Mutating a minibinder against a Corynebacterium DUF2199 protein

The binder covers a largely helical surface near the C-terminal end of its target, a DUF2199 domain-containing protein from Corynebacterium. Hydrophobic side chains lie among glutamates there, with loops on either side.

Target sequence: MKPVHYFCPDCDHPHVGIPAIARIYPDIIAEKIHRALPWRLQVGDDVCRVLYPQPRRSFIRANLDIPVIGETEPLQYGLWVELSEQDFTRYQRYERENIPLVLEGRLANEAPEFPGTFDIPVRLVTRPFPLRPLIHPVEDDNDLWRAYDDGLEDWEAQMRLELSVSVIGAKAA

Starting minibinder, 65 residues: MRRIVFPLEDGRPDPVRHALDRLFRGRELTREPDGSYTVRSRNGVVSARVLAENDDAVLLEVRFP

The two are predicted to dock like this:
Amino acid sequence: MKPVHYFCPDCDHPHVGIPAIARIYPDIIAEKIHRALPWRLQVGDDVCRVLYPQPRRSFIRANLDIPVIGETEPLQYGLWVELSEQDFTRYQRYERENIPLVLEGRLANEAPEFPGTFDIPVRLVTRPFPLRPLIHPVEDDNDLWRAYDDGLEDWEAQMRLELSVSVIGAKAA
Amino acid sequence: MRRIVFPLEDGRPDPVRHALDRLFRGRELTREPDGSYTVRSRNGVVSARVLAENDDAVLLEVRFP
């Protein structure tokens, strides 16, 4: 893929590179974080939690790497995964002790331009801390997992990236 | 689905085709019976539909497979 021009939300500069297509929050938290609602939320770069209302819900940031045909680097998605509270406790131990884990979870975002992917089951494989866990498919039949298994043509991956960061040479509306 | 606006250059003939050629980088287009335009990809087609056209711009809606 070719580098694109984009703006990073954490800095005040234009960039040139190949960014991840990233979601800042789990979808449920994105809906709530700027509203005056009686929810207690913990919000961080790698962990989000709903503490109130019950039951508690816990989310971790992970990477979904879609292979790009003829390229060494994938099209990267930065997405959130919901864990059971039991598995979230296991994840917290991994963060402290750097012990490898395989976790089960559910996608907490709709993957951009893959409709119907919110709340699908996923498998997570940890990497040595502080690398984010990798999202792997489970046995399911959907367009996202077909793209994961088969890869994307470079021109399609490029278009997905460019439309997500609004860098195509047409004016933004 | 993503929406994208292509500003028009004065005097250019067939502004929809020009916008599609810019979006798809000159790849071979198929015009479908519903009026959408498709380009083959590995896992299906990428399609574009013209939502609006005026003297200044073409608005396209893009759907991936």

All structures and effects described here are a structural model's predictions, plausible but not verified by measurement. Each mutant is made from, and compared with, the reference, meaning the best design so far. Mutations are always in the binder, and target residues are marked as such.

What do F24I and R42E do to affinity for the target?

Result: They lower predicted affinity, and the mutant has no reliable pose. In the reference, helix residue Phe24 rests on target Trp155 and Met159, while loop residue Arg42 meets target Ile69, Asp150 and Glu153. Glutamate may be repelled by that acidic pair, and isoleucine may cover less surface.

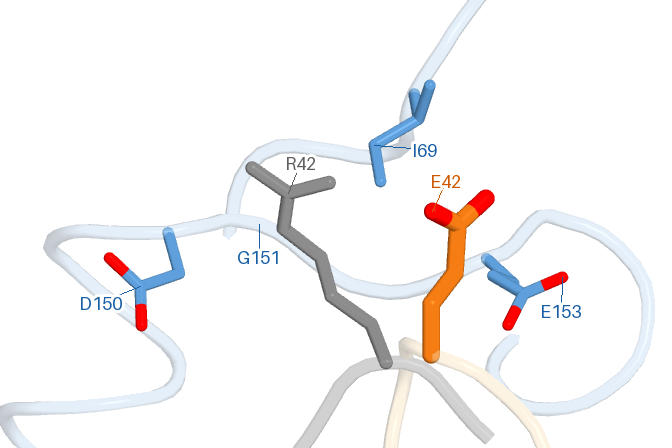
R42E laid onto the reference pose near target Asp150 and Glu153, with the old side chain gray, the new one orange and target residues blue. These views use one predicted model apiece and draw its polar contacts as dashes; the description keeps to bonds found in a majority of the models.

Would the binder bind better or worse after R2Y and R27K?

Result: Worse, by prediction, with no dependable placement. Tyrosine cannot keep the salt bridge from Arg2, on the first strand, to target Glu113. Lysine lacks the flat guanidinium group that may help loop residue Arg27 lie against target Trp155.

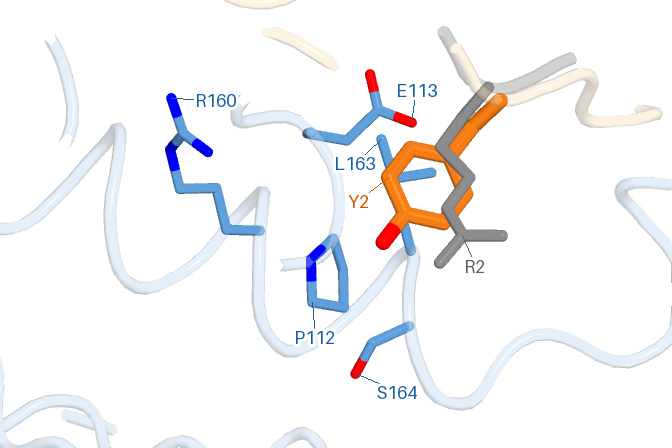
R2Y beside target Glu113 and Leu163.

What is the likely effect of S41L and N43D?

Result: Likely a loss in modelled binding, with the pose uncertain. Ser41, on the third strand, hydrogen-bonds to target Glu156, and loop residue Asn43 to the backbone of target Gly151. Neither new side chain can donate such a bond, which may explain the loss.

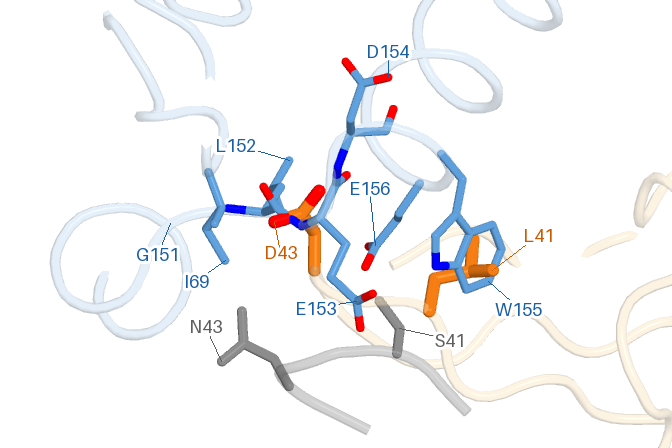
S41L and N43D laid onto the reference pose near target Gly151, Trp155 and Glu156.

Is there any binding penalty or bonus from N43S and F64Y?

Result: A predicted penalty, and no clear pose. Phe64, on the fifth strand, nestles among target Glu113, Glu156, Met159, Arg160 and Leu163, where an added hydroxyl may be costly to bury. Ser43 may be too short to reach target Gly151.

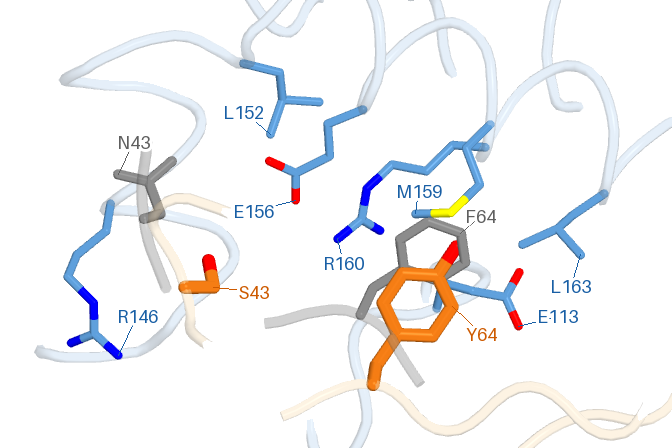
F64Y and N43S with target Leu152, Met159, Arg160 and Leu163.

How would you characterise the effect of V5L and R27K?

Result: Unfavourable: predicted binding suffers, and the placement is unresolved. Val5 bonds to target Lys171 backbone to backbone, which leucine could also do, so that contact offers no explanation. Lys27 may again suit target Trp155 less well than arginine.

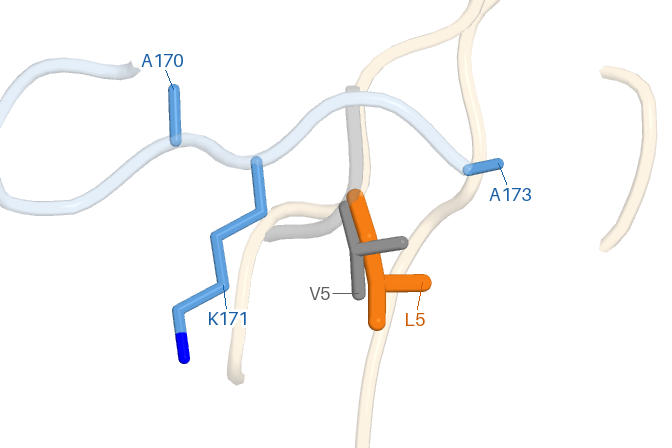
V5L near target Ala170 and Lys171.

What do V5R and F6Y do to affinity?

Result: They raise predicted affinity, and this mutant becomes the reference. The contacts do not readily explain why. On the first strand, Arg5 gives up the backbone bond to target Lys171 and only grazes target Ala172, while Tyr6 loses the phenylalanine's contact with target Ala170. Elsewhere, Arg2 gains a hydrogen bond to the backbone of target Leu163, and the Pro65 backbone loses one to target Arg160.

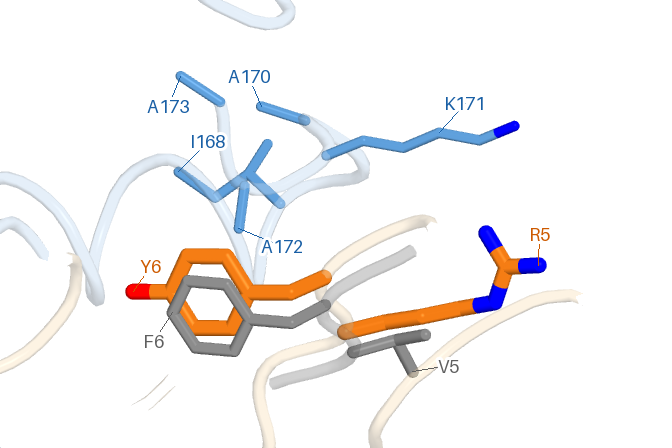
V5R and F6Y near target Ala170, Lys171 and Ala172.

Would binding be better or worse after F24Y and R25D?

Result: Far worse, as modelled, with no trustworthy pose. Loop residue Arg25 forms a salt bridge with target Glu162, which aspartate would probably repel. Tyr24 also brings a polar hydroxyl to the hydrophobic contact with target Trp155 and Met159.

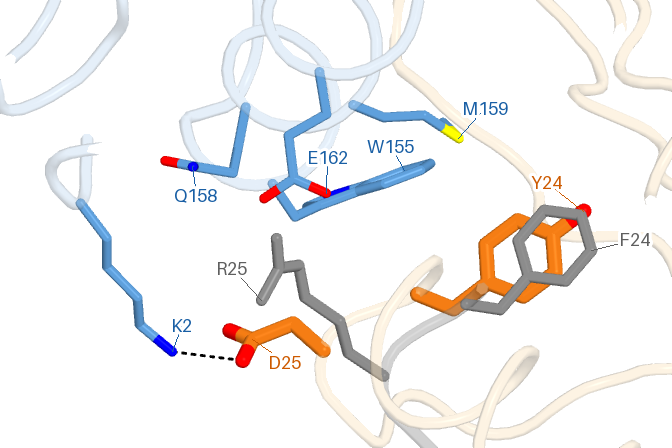
F24Y and R25D with target Trp155, Met159 and Glu162.

What is the likely effect of R27Q and V46I?

Result: A large gain in predicted binding, so both are carried forward. Gln27 stays against target Trp155. On the fourth strand, Ile46 keeps target Glu156 and trades target Trp155 for Met159, where its extra carbon may improve the fit.

The whole binder also shifts, and neither mutation can take sole credit. Ile4 now touches target Glu162, Tyr6 hydrogen-bonds to it, and Arg5 reaches target Ile168. Phe24 leaves target Trp155, while Met1 and Arg42 lose hydrogen bonds to target Glu113 and Asp150, respectively.

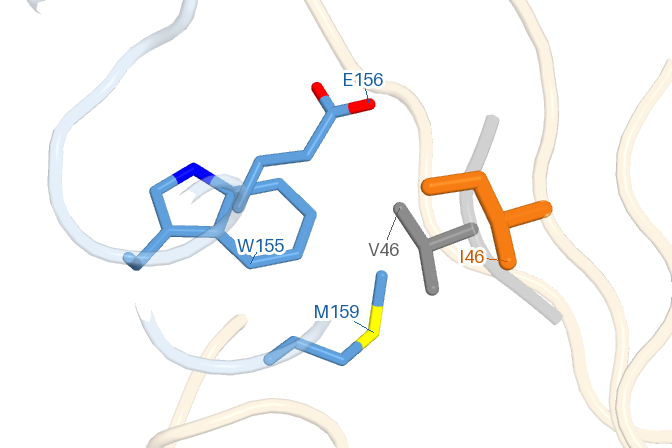
V46I beside target Trp155, Glu156 and Met159.

Any binding penalty or bonus from I46V and L59Y?

Result: A large predicted penalty. Val46 retains target Met159 but loses target Glu156, while Tyr59, on the fifth strand, leans on target Ile168, which leucine only brushes. This suggests that isoleucine's extra reach matters, although the tyrosine could carry its own cost.

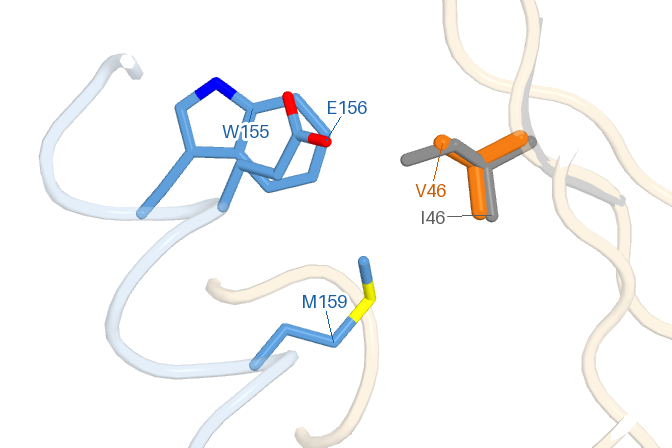
I46V beside target Trp155, Glu156 and Met159.

How would you characterise the effect of R2E and N43D?

Result: Very unfavourable: computed binding suffers greatly, and no firm pose emerges. Arg2 lies against target Glu113, Leu163 and Gly169, and Asn43 now touches target Ala147. Both mutations add negative charge, probably unwelcome on this acidic surface.

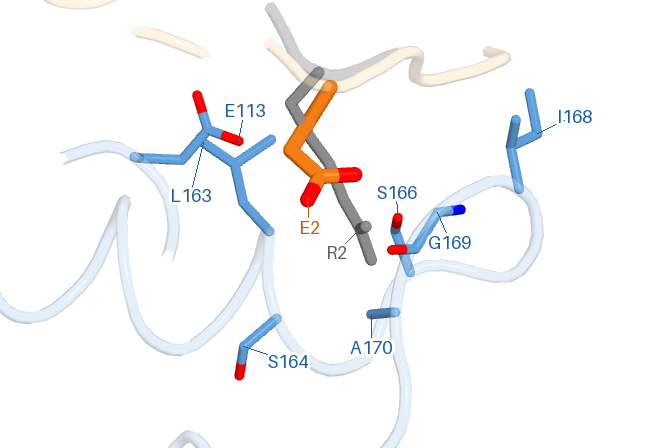
R2E near target Glu113, Leu163 and Gly169.

What do I4E and N43E do to affinity?

Result: They sharply lower predicted affinity, leaving the pose in doubt. Ile4, on the first strand, contacts target Glu162, Leu163 and Ser166, so glutamate would replace a hydrophobic contact with a charge beside a like charge. Glu43 adds another acid near target Ala147.

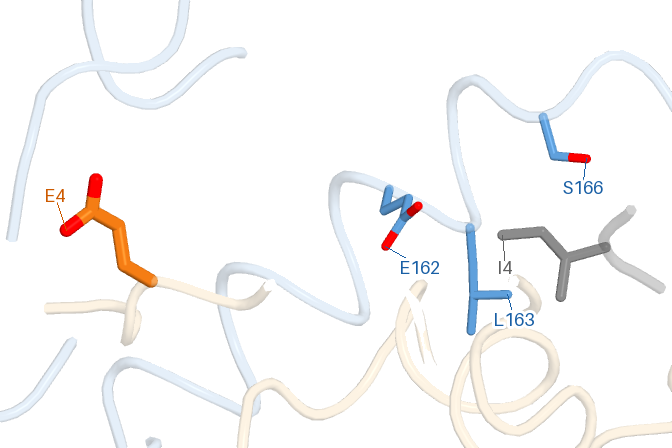
I4E laid onto the reference pose near target Glu162, Leu163 and Ser166.

Would the binder bind better or worse after R2Q and F24L?

Result: Much worse, by prediction, with no settled placement. Glutamine lacks the charge of Arg2 beside target Glu113 and may miss its hydrogen bond to the backbone of target Leu163. Leu24 remains hydrophobic but may fit target Met159 less well than a ring.

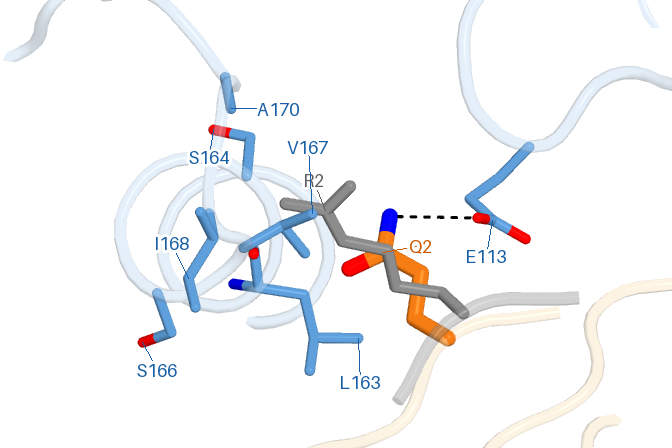
R2Q near target Glu113 and Leu163.

What is the likely effect of Q27R and R42E?

Result: Likely a large loss in modelled binding, without a reliable pose. Position 27 regains its original arginine by target Trp155, and glutamate replaces Arg42 beside target Ile69 and Glu153. Charge repulsion would fit both mutants containing R42E, though neither isolates it.

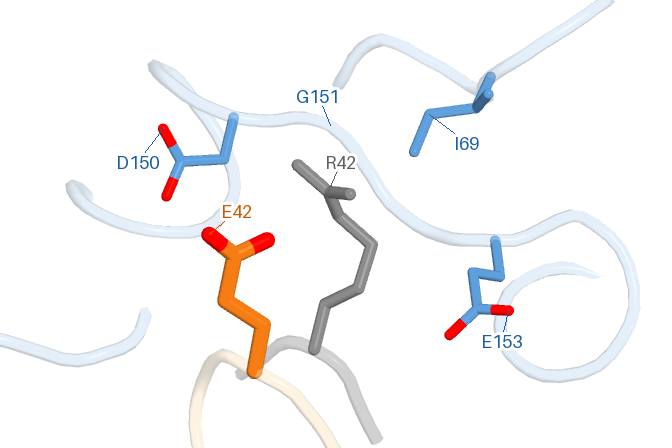
R42E laid onto the reference pose near target Ile69, Asp150 and Glu153.

Any binding penalty or bonus from R5N and I46R?

Result: A heavy predicted penalty, and the docking is uncertain. Asparagine may fall short of target Ile168, which Arg5 touches. Arg46 could in principle pair with target Glu156, but may be too long and polar for isoleucine's place against target Met159.

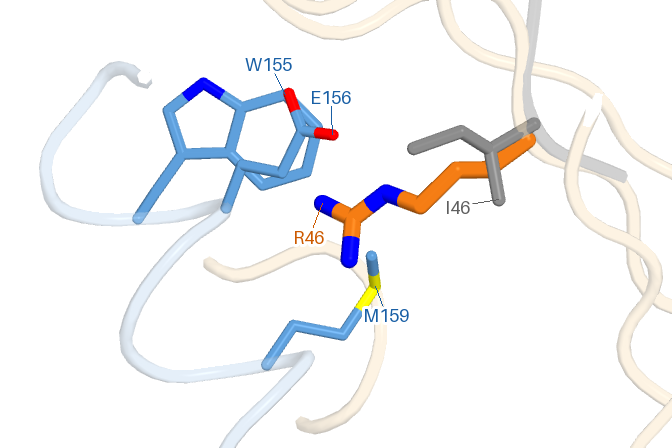
I46R laid onto the reference pose near target Trp155, Glu156 and Met159.

How would you characterise the effect of R3Y and Q27M?

Result: Strongly unfavourable for predicted binding, with no clear pose. Arg3 only skims target Ser166 and Ile168, and methionine could plausibly rest on target Trp155 as Gln27 does. The contacts leave this loss unexplained.

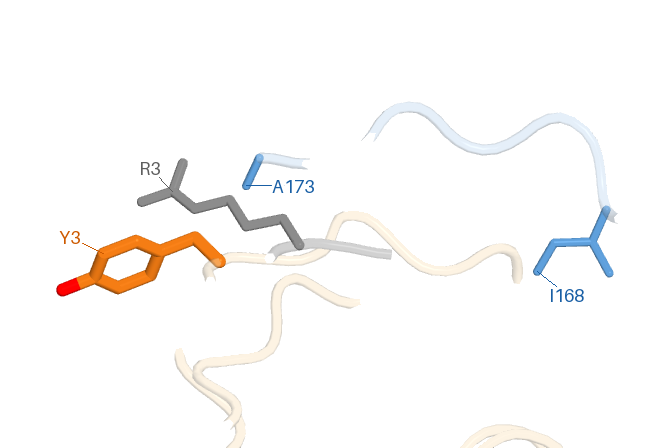
R3Y near target Ile168 and Ala173.

What do R2I and F24R do to affinity?

Result: They greatly lower computed affinity, and the binder cannot be placed reliably. Isoleucine's side chain cannot replace the hydrogen bond from Arg2 to the backbone of target Leu163. Arg24 puts a charge where phenylalanine meets target Met159, probably a poor match.

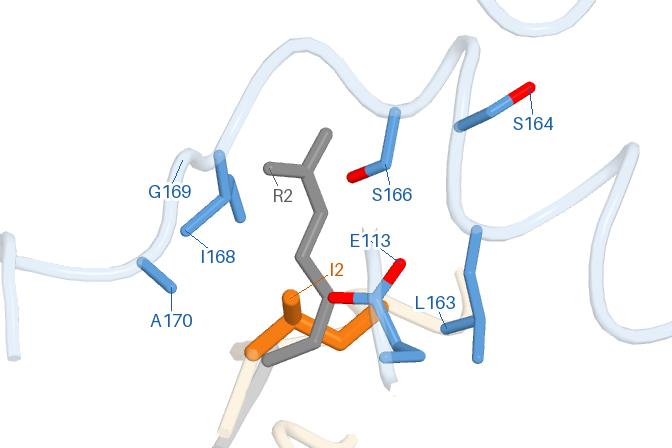
R2I laid onto the reference pose near target Glu113, Leu163 and Gly169.

Would binding be better or worse after I4K and L23W?

Result: Far worse, as predicted, with the pose unresolved. Ile4 and helix residue Leu23 both touch target Leu163, and Leu23 also meets target Met159. Position 4 may dislike either charge, and tryptophan may crowd this patch.

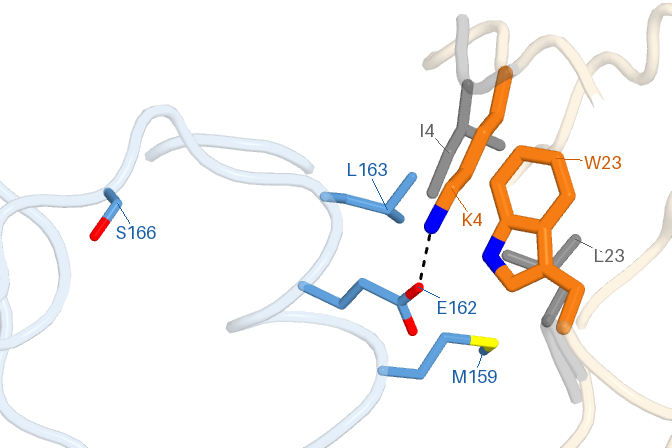
I4K and L23W with target Met159, Glu162 and Leu163.

What is the likely effect of R25H and P65N?

Result: Likely a gain in modelled binding, making this the reference. His25 keeps target Trp155 and Gln158, adds target Met159, and replaces the salt bridge to target Glu162 with a hydrogen bond. Its compact ring may pack well enough to offset a lost bond to the backbone of target Gln158.

Terminal Asn65, like the proline, hardly meets the target, though it may still contribute. Elsewhere Ile46 gains target Trp155, while Ile4 loses its contact with target Glu162 and Tyr6 its hydrogen bond to it.

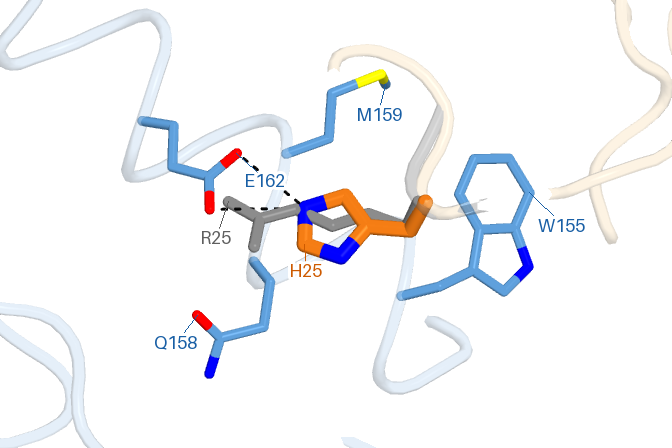
R25H beside target Trp155, Gln158, Met159 and Glu162.

Any binding penalty or bonus from S41K and F64K?

Result: A large predicted penalty, with no dependable pose. Lysine may be too long where Ser41 touches target Trp155 and bonds to target Glu156. Lys64 removes the ring from target Met159 and Leu163 and brings positive charge near target Arg160.

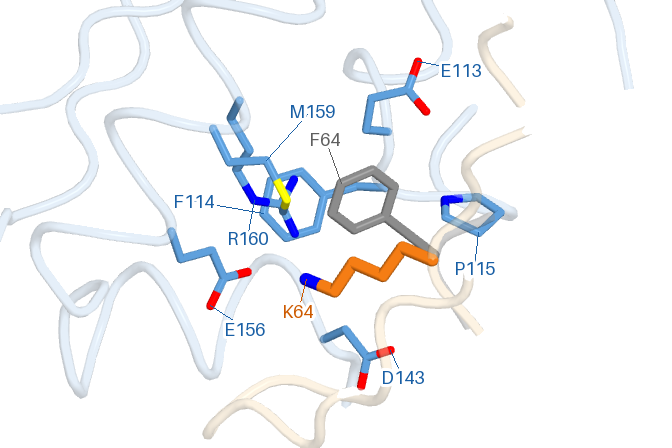
F64K laid onto the reference pose near target Glu113, Met159 and Arg160.

The best design overall carries V5R, F6Y, R25H, R27Q, V46I and P65N. It is predicted to bind far better than the start, with a confidently modelled interface.

Final sequence: MRRIRYPLEDGRPDPVRHALDRLFHGQELTREPDGSYTVRSRNGVISARVLAENDDAVLLEVRFN

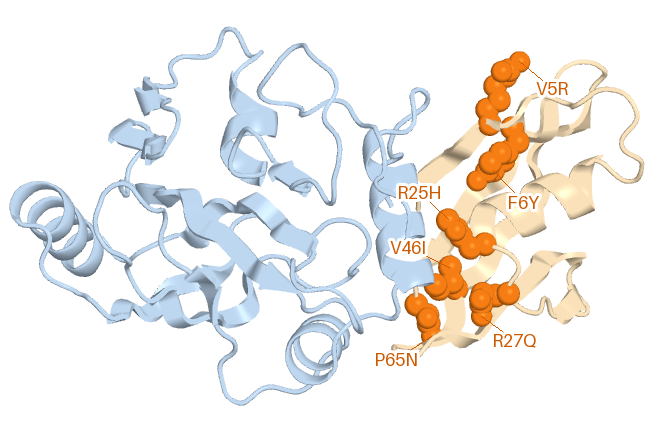
The final complex, with the target pale blue, the binder pale orange and side chains that differ from the start as orange spheres.

What does this target want from a binder? Because the mutations come in pairs, preferences at single positions are inferences. The predictions favour hydrophobic cover over target Trp155, Met159 and Leu163, supplied by aliphatic Ile4, Leu23, Val39, Ile46 and Val62 and by the rings of Phe24 and Phe64.

Around that core, they favour polar partners: Arg2 beside target Glu113 and bonding to the backbone of target Leu163 and Gly169, His25 bonding to target Glu162, small Ser41 bonding to target Glu156, and Arg42 beside target Glu153. Neutral amides suit positions 27 and 43, and the long Arg5 reaches target Ile168.

The predictions disfavour acids at binder positions 2, 25, 42 and 43, charges at 4, 24, 46 and 64, and extra bulk at 23 and 41. Even conservative replacements of Phe24 or Phe64 appear only in mutants expected to bind worse.